Side-chain swaps in a nanobody directed at quinol monooxygenase YgiN

The site on YgiN, a quinol monooxygenase from Pseudomonadota, posed a mixed chemical problem. A binder had to meet a strand whose backbone offered hydrogen bonds and whose side chains alternated between charged and greasy, while also covering neighboring helices with both polar and nonpolar surfaces. All structures and binding changes described here were computed, and none was confirmed by measurement.

The target sequence was: MTTLHIVAVLYAKAGHEARLRTRLAELVEPSRQEHGNLRYELLLDDADPRRFVFVEMWENAQSHARHHNEGPHILAFQARDWDAVEKVDVYRLTQIA

The starting nanobody was: EVQLVESGGGLVQPGGSLRLSCAASGFAFRFFVMYWVRQAPGKGLEWVSEINHYGTTTKYPQSVRGRFTISRDNAKNTLYLQMNSLRPEDTAVYYCAKGGVGISFGENLELLGVRGQGTLVTVSS

Structure prediction before any mutation:
Amino acid sequence: MTTLHIVAVLYAKAGHEARLRTRLAELVEPSRQEHGNLRYELLLDDADPRRFVFVEMWENAQSHARHHNEGPHILAFQARDWDAVEKVDVYRLTQIA
Amino acid sequence: EVQLVESGGGLVQPGGSLRLSCAASGFAFRFFVMYWVRQAPGKGLEWVSEINHYGTTTKYPQSVRGRFTISRDNAKNTLYLQMNSLRPEDTAVYYCAKGGVGISFGENLELLGVRGQGTLVTVSS
Repeated sequence: MTTLHIVAVLYAKAGHEARLRTRLAELVEPSRQEHGNLRYELLLDDADPRRFVFVEMWENAQSHARHHNEGPHILAFQARDWDAVEKVDVYRLTQIA
Repeated sequence: EVQLVESGGGLVQPGGSLRLSCAASGFAFRFFVMYWVRQAPGKGLEWVSEINHYGTTTKYPQSVRGRFTISRDNAKNTLYLQMNSLRPEDTAVYYCAKGGVGISFGENLELLGVRGQGTLVTVSS
């Protein structure tokens, strides 16, 4: 299994930027504590306050899938907080340099 | 609570058609890549179709390509599978399954999360 690199870009609905920032930030430390997580960082686009970016590394695709399927903090976000999100784009990436 | 409820299965003659539906609740359906998978009697799960979260990209294994069409209605939180030119080997319990947020798991079915209870499709004379 190969180290998995993820960039996830979430866009807040207009007027929900502060709420989304808070809710996304709460995911960071619990995600870092998951088995198989190698990196989990939340960044904000300096030019667009609605655009939030997760930079993630996982030991393999299975640990990443477990994070999304079973992580209690992720499941709680998915159940309650998507109403602040306009769209999501996720990139599965291979390190080439 | 995440729930996926399949319907539309039944008995159909070879060459016939069925349309399956999957009602989704308890999660933000519009952000998830979704799947149809099936399990024939005594067999393991087989990937049948994938659709991206926008509904703009669909994928099929060769065994069903040209006969099956996956679609979704994000406003109604519903996934569909139109099955045409059905064959006896399509006999199976069909499940919809939740994939990843905006990301395909490819053909790796062990990565799929929640799936429903299934709907039986029987293709027989």

Residues were numbered sequentially along each chain, without an antibody numbering scheme, and belong to the binder unless marked as the target's. At the outset, the first binding loop (CDR1) lay against target W82, CDR2 met the strand at target V88 and D89, and CDR3 reached from that strand to the helix around target A65. Each candidate was built on the best design so far, called the template.

The binder bearing H53->Y and L111->Y was predicted to stick less well than the starting template. Y53 in CDR2 kept the histidine's hydrogen bond to the backbone of target V88. Y111 in CDR3, like the leucine, rested on target A61, Q62 and A65 and bonded through its backbone to target N69. These unchanged contacts did not explain the decline.

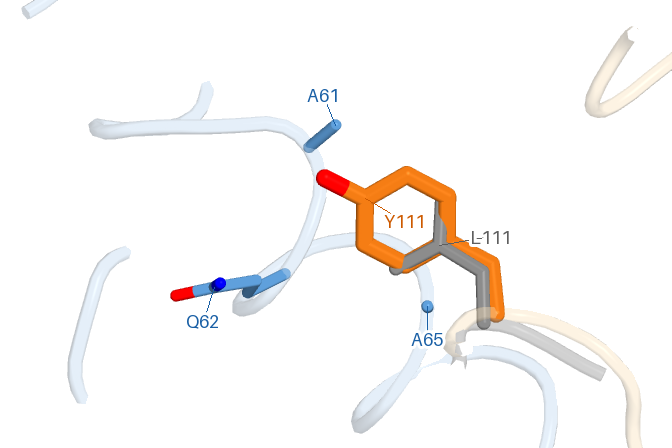
L111->Y is shown beside target A61, Q62 and A65, with the old side chain gray, the new one orange and target residues blue. These views use one predicted model apiece and draw its polar contacts as dashes; only those that persist from model to model count as bonds in the text.

With Y54->V and K98->Y present, the binder's hold was expected to loosen. Y54 had hydrogen-bonded to target D89 and the backbone of target V88, which a valine side chain cannot do, while K98 in CDR3 had only grazed target N69. The candidate could not be placed reliably on the target, so any structural explanation remained uncertain.

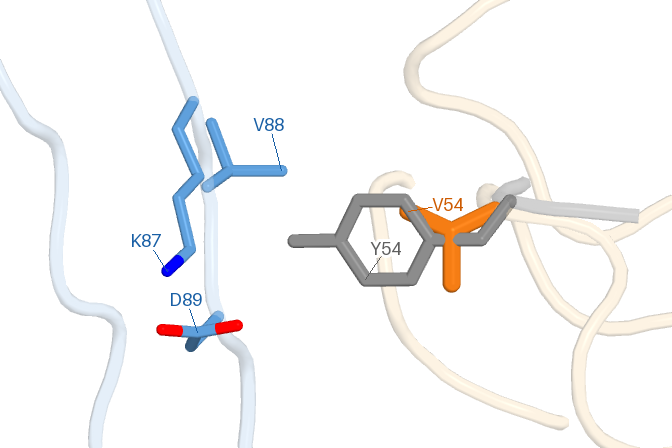
Y54->V is shown with target K87, V88 and D89.

Grafting V101->A onto the template improved its predicted grip. The CDR3 valine had leaned on target W82 and V88. Alanine kept the tryptophan contact and gained a backbone hydrogen bond to target H68. In addition, G102 paired backbone to backbone with target V90, H53 bonded to target D89, and F32 reached target W82. Removing the branched side chain may have let the loop settle against the strand. This candidate became the template.

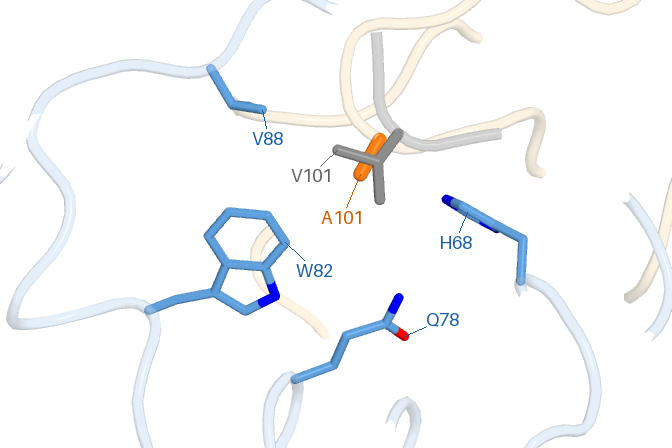
V101->A is shown with target H68, Q78, W82 and V88.

The binder bearing F105->Y and N108->D was computed to stick better than the template. Both CDR3 positions had previously only brushed the target. Y105, with its added hydroxyl, now hydrogen-bonded to target N69, and the negatively charged D108 formed a salt bridge with target R92. Either interaction could have supplied the gain, and both swaps were carried forward.

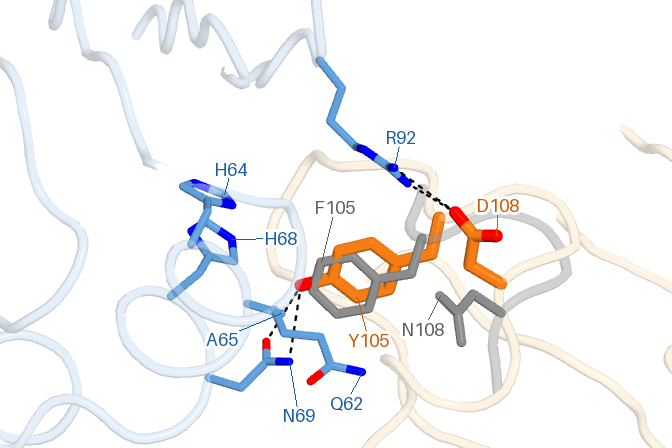
F105->Y and N108->D are shown with target Q62, H64, A65, H68, N69 and R92.

With F31->W and L111->V in place, the modelled hold loosened greatly. In CDR1, W31 retained the phenylalanine's contacts with target W82, V85, K87 and V88 and added target E86. V111 still lay on the helix but lost the backbone bond to target N69, and F32 left target W82. A bulkier ring or a shorter helix contact could each have disturbed the fit.

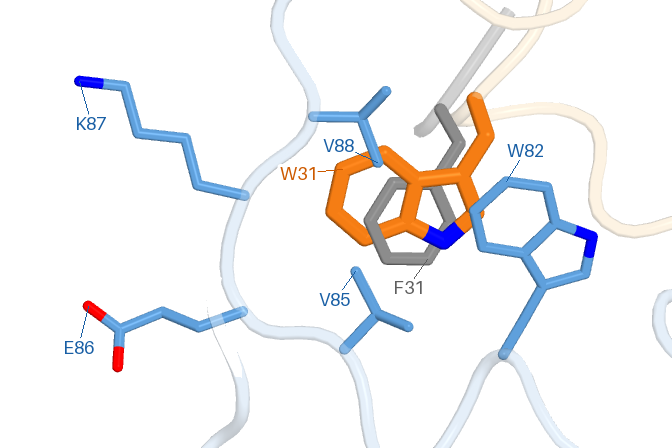
F31->W is shown with target W82, V85, E86, K87 and V88.

Grafting T56->D onto the template loosened its predicted grip. Neither residue at this CDR2 position made lasting contact with the target. Y54 slipped off target K87 and F31 picked up target E86, but these shifts offered no clear cause.

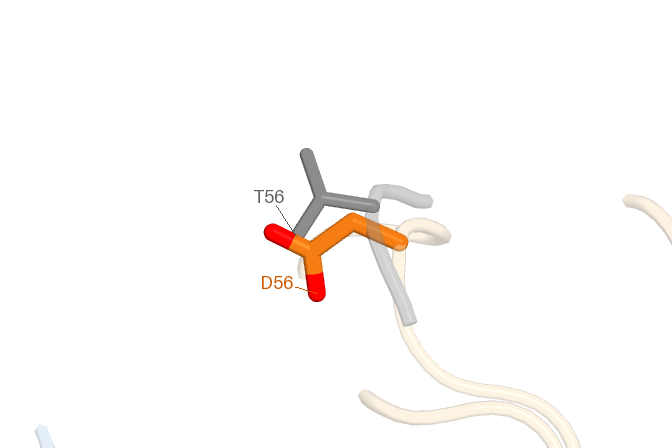
T56->D is shown with no target residue near enough to draw.

The binder bearing Y54->R and T56->D was predicted to stick far worse than the template. Y54 had lain against target K87 and D89 and hydrogen-bonded to the latter. Arginine made a salt bridge with target D89 and bonded to the backbone of target V88, but brought its positive charge near target K87. D56 remained out of contact. The bonds from H53 to target D89 and from G102 to target V90 disappeared, suggesting poorer seating along the strand.

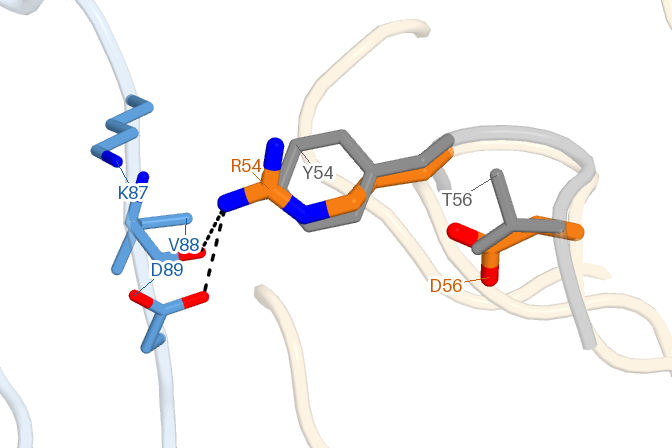
Y54->R and T56->D are shown with target K87, V88 and D89.

With Y54->R alone, the hold was again expected to loosen greatly, so arginine sufficed for a large loss. The salt bridge with target D89 formed, but the tyrosine's packing and the same H53 and G102 bonds were gone. A matching charge apparently could not replace an aromatic ring lying across the strand.

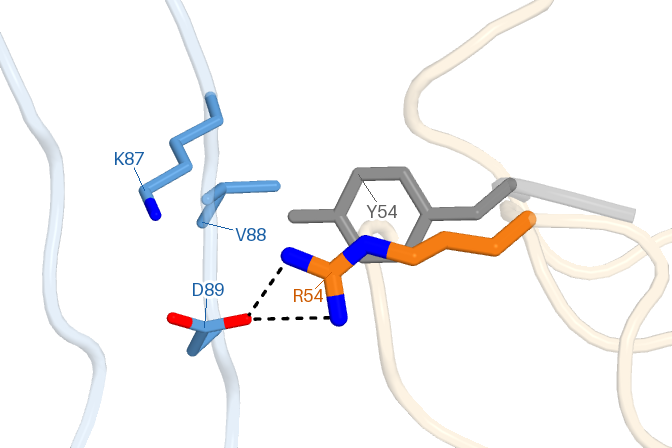
Y54->R is shown with target K87, V88 and D89.

Grafting F31->M onto the template weakened its computed grip. Methionine touched target W82, V85 and K87 but missed target V88, and F32 lost target W82. Although R30 gained hydrogen bonds to the target backbone, the flexible chain seemed to fill this nonpolar patch less well than a phenyl ring.

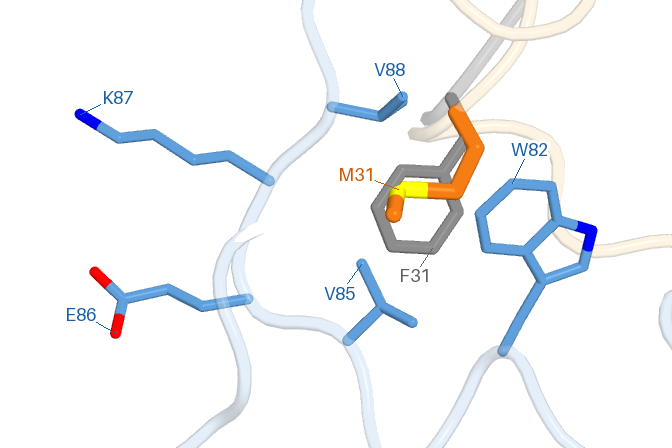
F31->M is shown with target W82, V85, E86, K87 and V88.

The binder bearing F32->M and Y54->Q was predicted to stick far less well than the template. M32 preserved the contact with target W82, whereas Q54 only skimmed the strand, giving up the tyrosine's packing and its bond to target D89. G102 also lost its bond to target V90. This was consistent with a need for tyrosine at position 54, although the swaps were not separated.

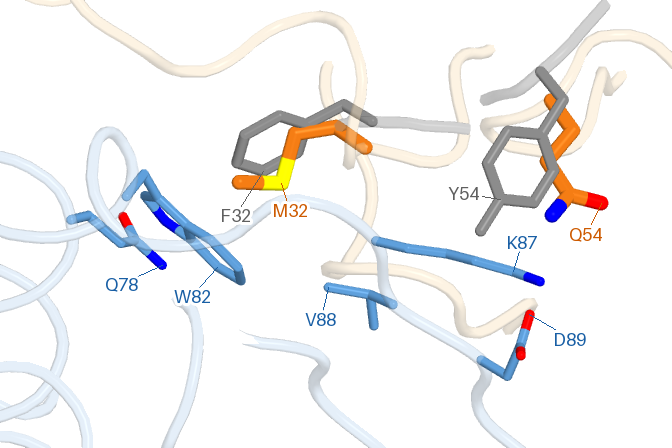
Y54->Q and F32->M are shown with target Q78, W82, K87, V88 and D89.

With S104->G present, the modelled hold slackened. Both residues made only glancing contact with target R92, yet the bonds from H53 to target D89 and from G102 to target V90 were lost. Serine may have helped indirectly, by shaping CDR3.

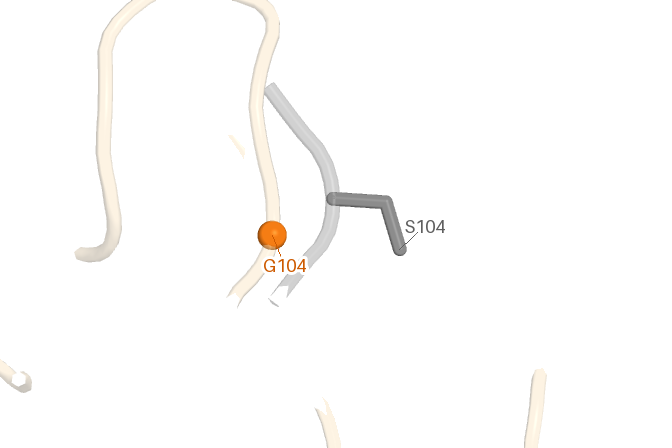
S104->G is shown with no target residue near enough to draw.

Grafting G102->Y and I103->Y onto the template greatly loosened its predicted grip. G102 had paired with the backbone of target V90, and I103 had rested on target V90 and R92. Adjacent large rings may have crowded this close approach, but no dependable model of the complex emerged to support that idea.

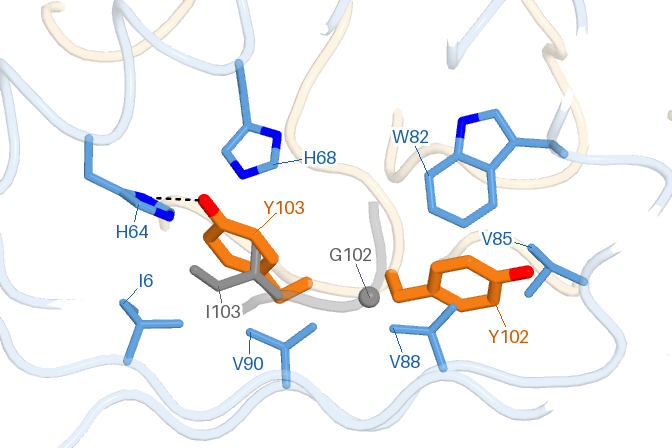
I103->Y and G102->Y are shown with target I6, H64, H68, W82, V85, V88 and V90.

The binder bearing Y54->R and A101->L was computed to stick worse than the template. R54 again paired with target D89, and the H53 and G102 bonds lost with arginine earlier were again missing. L101 pressed against target H68 and W82 without alanine's backbone bond. The decline was milder than with Y54->R alone, so leucine could not be blamed and may have offset part of the loss.

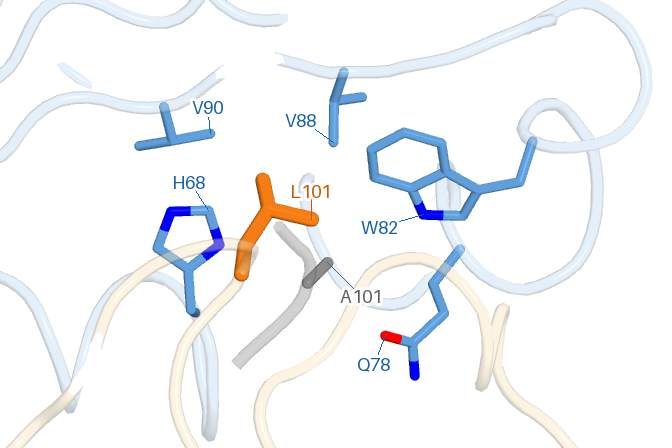
A101->L is shown with target H68, Q78, W82, V88 and V90.

With A101->Y and Y105->Q in place, the hold was expected to loosen. Y101 kept the backbone bond to target H68, added a side-chain bond to it, and spread over target I74, W82, V88 and V90. However, Q105 lacked the tyrosine's bond to target N69, F32 left target W82, and L111 left target A61. Either the missing bond or displacement by the new ring could have outweighed the wider contact.

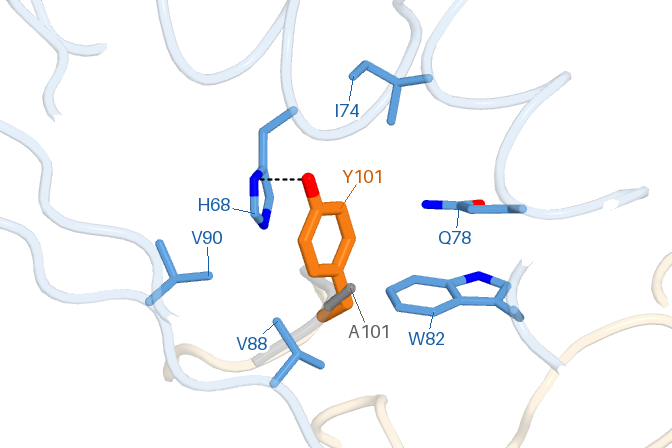
A101->Y is shown with target H68, I74, Q78, W82, V88 and V90.

Grafting S104->T onto the template weakened its predicted grip. Threonine, like serine, scarcely reached target R92, and the same H53 and G102 bonds vanished as with glycine. Since both removing and branching the side chain were unfavorable, serine probably suited the local loop shape.

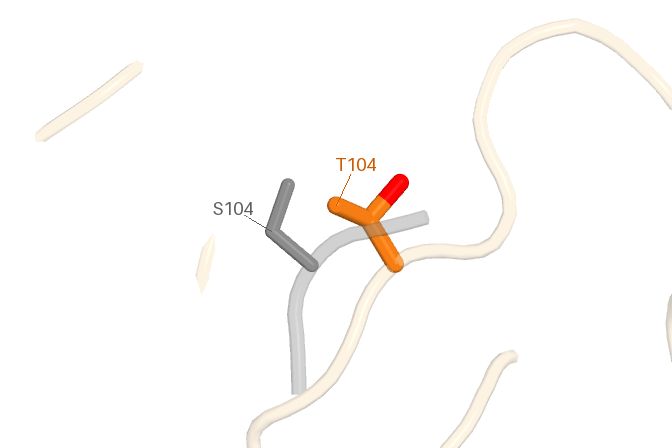
S104->T is shown with no target residue near enough to draw.

The binder bearing L111->A was predicted to stick far worse than the template. Leucine had covered target A61, Q62 and A65 and bonded through its backbone to target N69, whereas alanine hardly met the helix. Y54 also lost its packing on the strand, suggesting that leucine's nonpolar bulk steadied the wider interface.

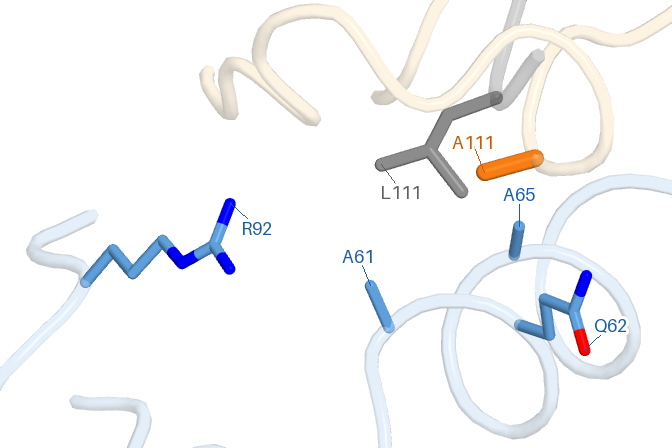
L111->A is shown with target A61, Q62, A65 and R92.

With G100->Q and D108->S present, the computed hold loosened. In CDR3, Q100 gained a hydrogen bond to target N69, which glycine had only brushed, but S108 gave up the salt bridge with target R92. The bond from G102 to target V90 also disappeared. The lost charge pair, a less pliable loop, or both could have been responsible.

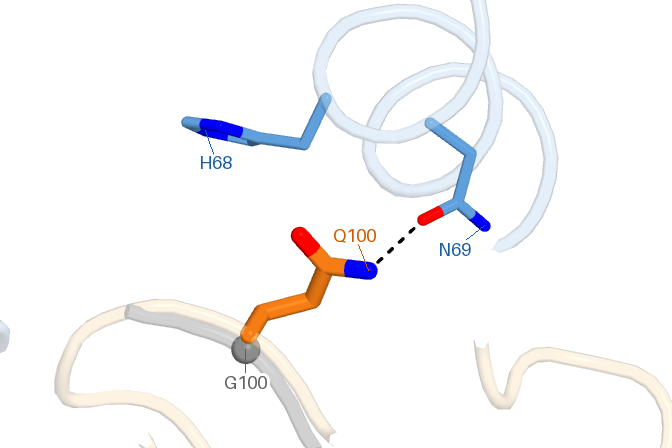
G100->Q is shown with target H68 and N69.

Grafting V33->A and T56->D onto the template improved its predicted grip, and both swaps were kept. Neither position touched the target steadily before or after, so the contacts did not explain the gain. Because T56->D alone had been unfavorable on the same template, the benefit appeared to require V33->A in CDR1, perhaps through altered packing within the binder.

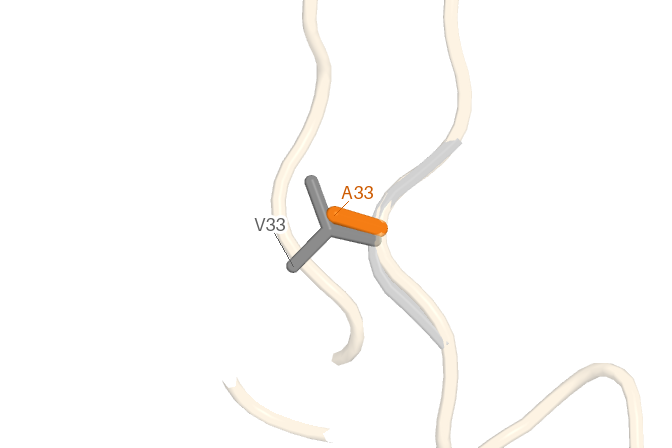
V33->A is shown with no target residue near enough to draw.

This candidate was the best overall, carrying V33->A, T56->D, V101->A, F105->Y and N108->D. It was predicted to bind far better than the starting nanobody, and its interface was modelled with confidence.

Its sequence was: EVQLVESGGGLVQPGGSLRLSCAASGFAFRFFAMYWVRQAPGKGLEWVSEINHYGDTTKYPQSVRGRFTISRDNAKNTLYLQMNSLRPEDTAVYYCAKGGAGISYGEDLELLGVRGQGTLVTVSS

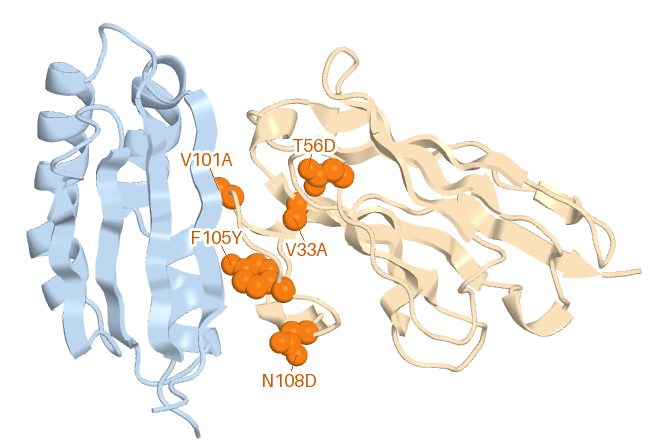
The whole final complex is shown with the target pale blue, the binder pale orange and side chains that differ from the start as orange spheres.

Taken together, the predictions favored a binder that lay close along the target strand and had nonpolar support on the adjoining helices. Phenylalanines at binder positions 31 and 32 covered target W82, tyrosine at 54 lay across target K87 and D89, and leucine at 111 covered the helix at target A61, Q62 and A65. Alanine was preferred to valine at 101, beside a glycine at 102 that paired with target V90 and an isoleucine at 103 that lay on the strand. Polar support came from H53 at target V88 and D89, and from the jointly introduced Y105 and D108 at target N69 and R92. Serine at 104, and alanine at 33 alongside D56, were favored despite little or no direct contact. The predictions argued against arginine at 54, methionine at 31, alanine at 111, glycine or threonine at 104, and paired bulky rings at 102 and 103. New contacts generally did not improve predicted binding when existing packing or strand hydrogen bonds were lost in exchange.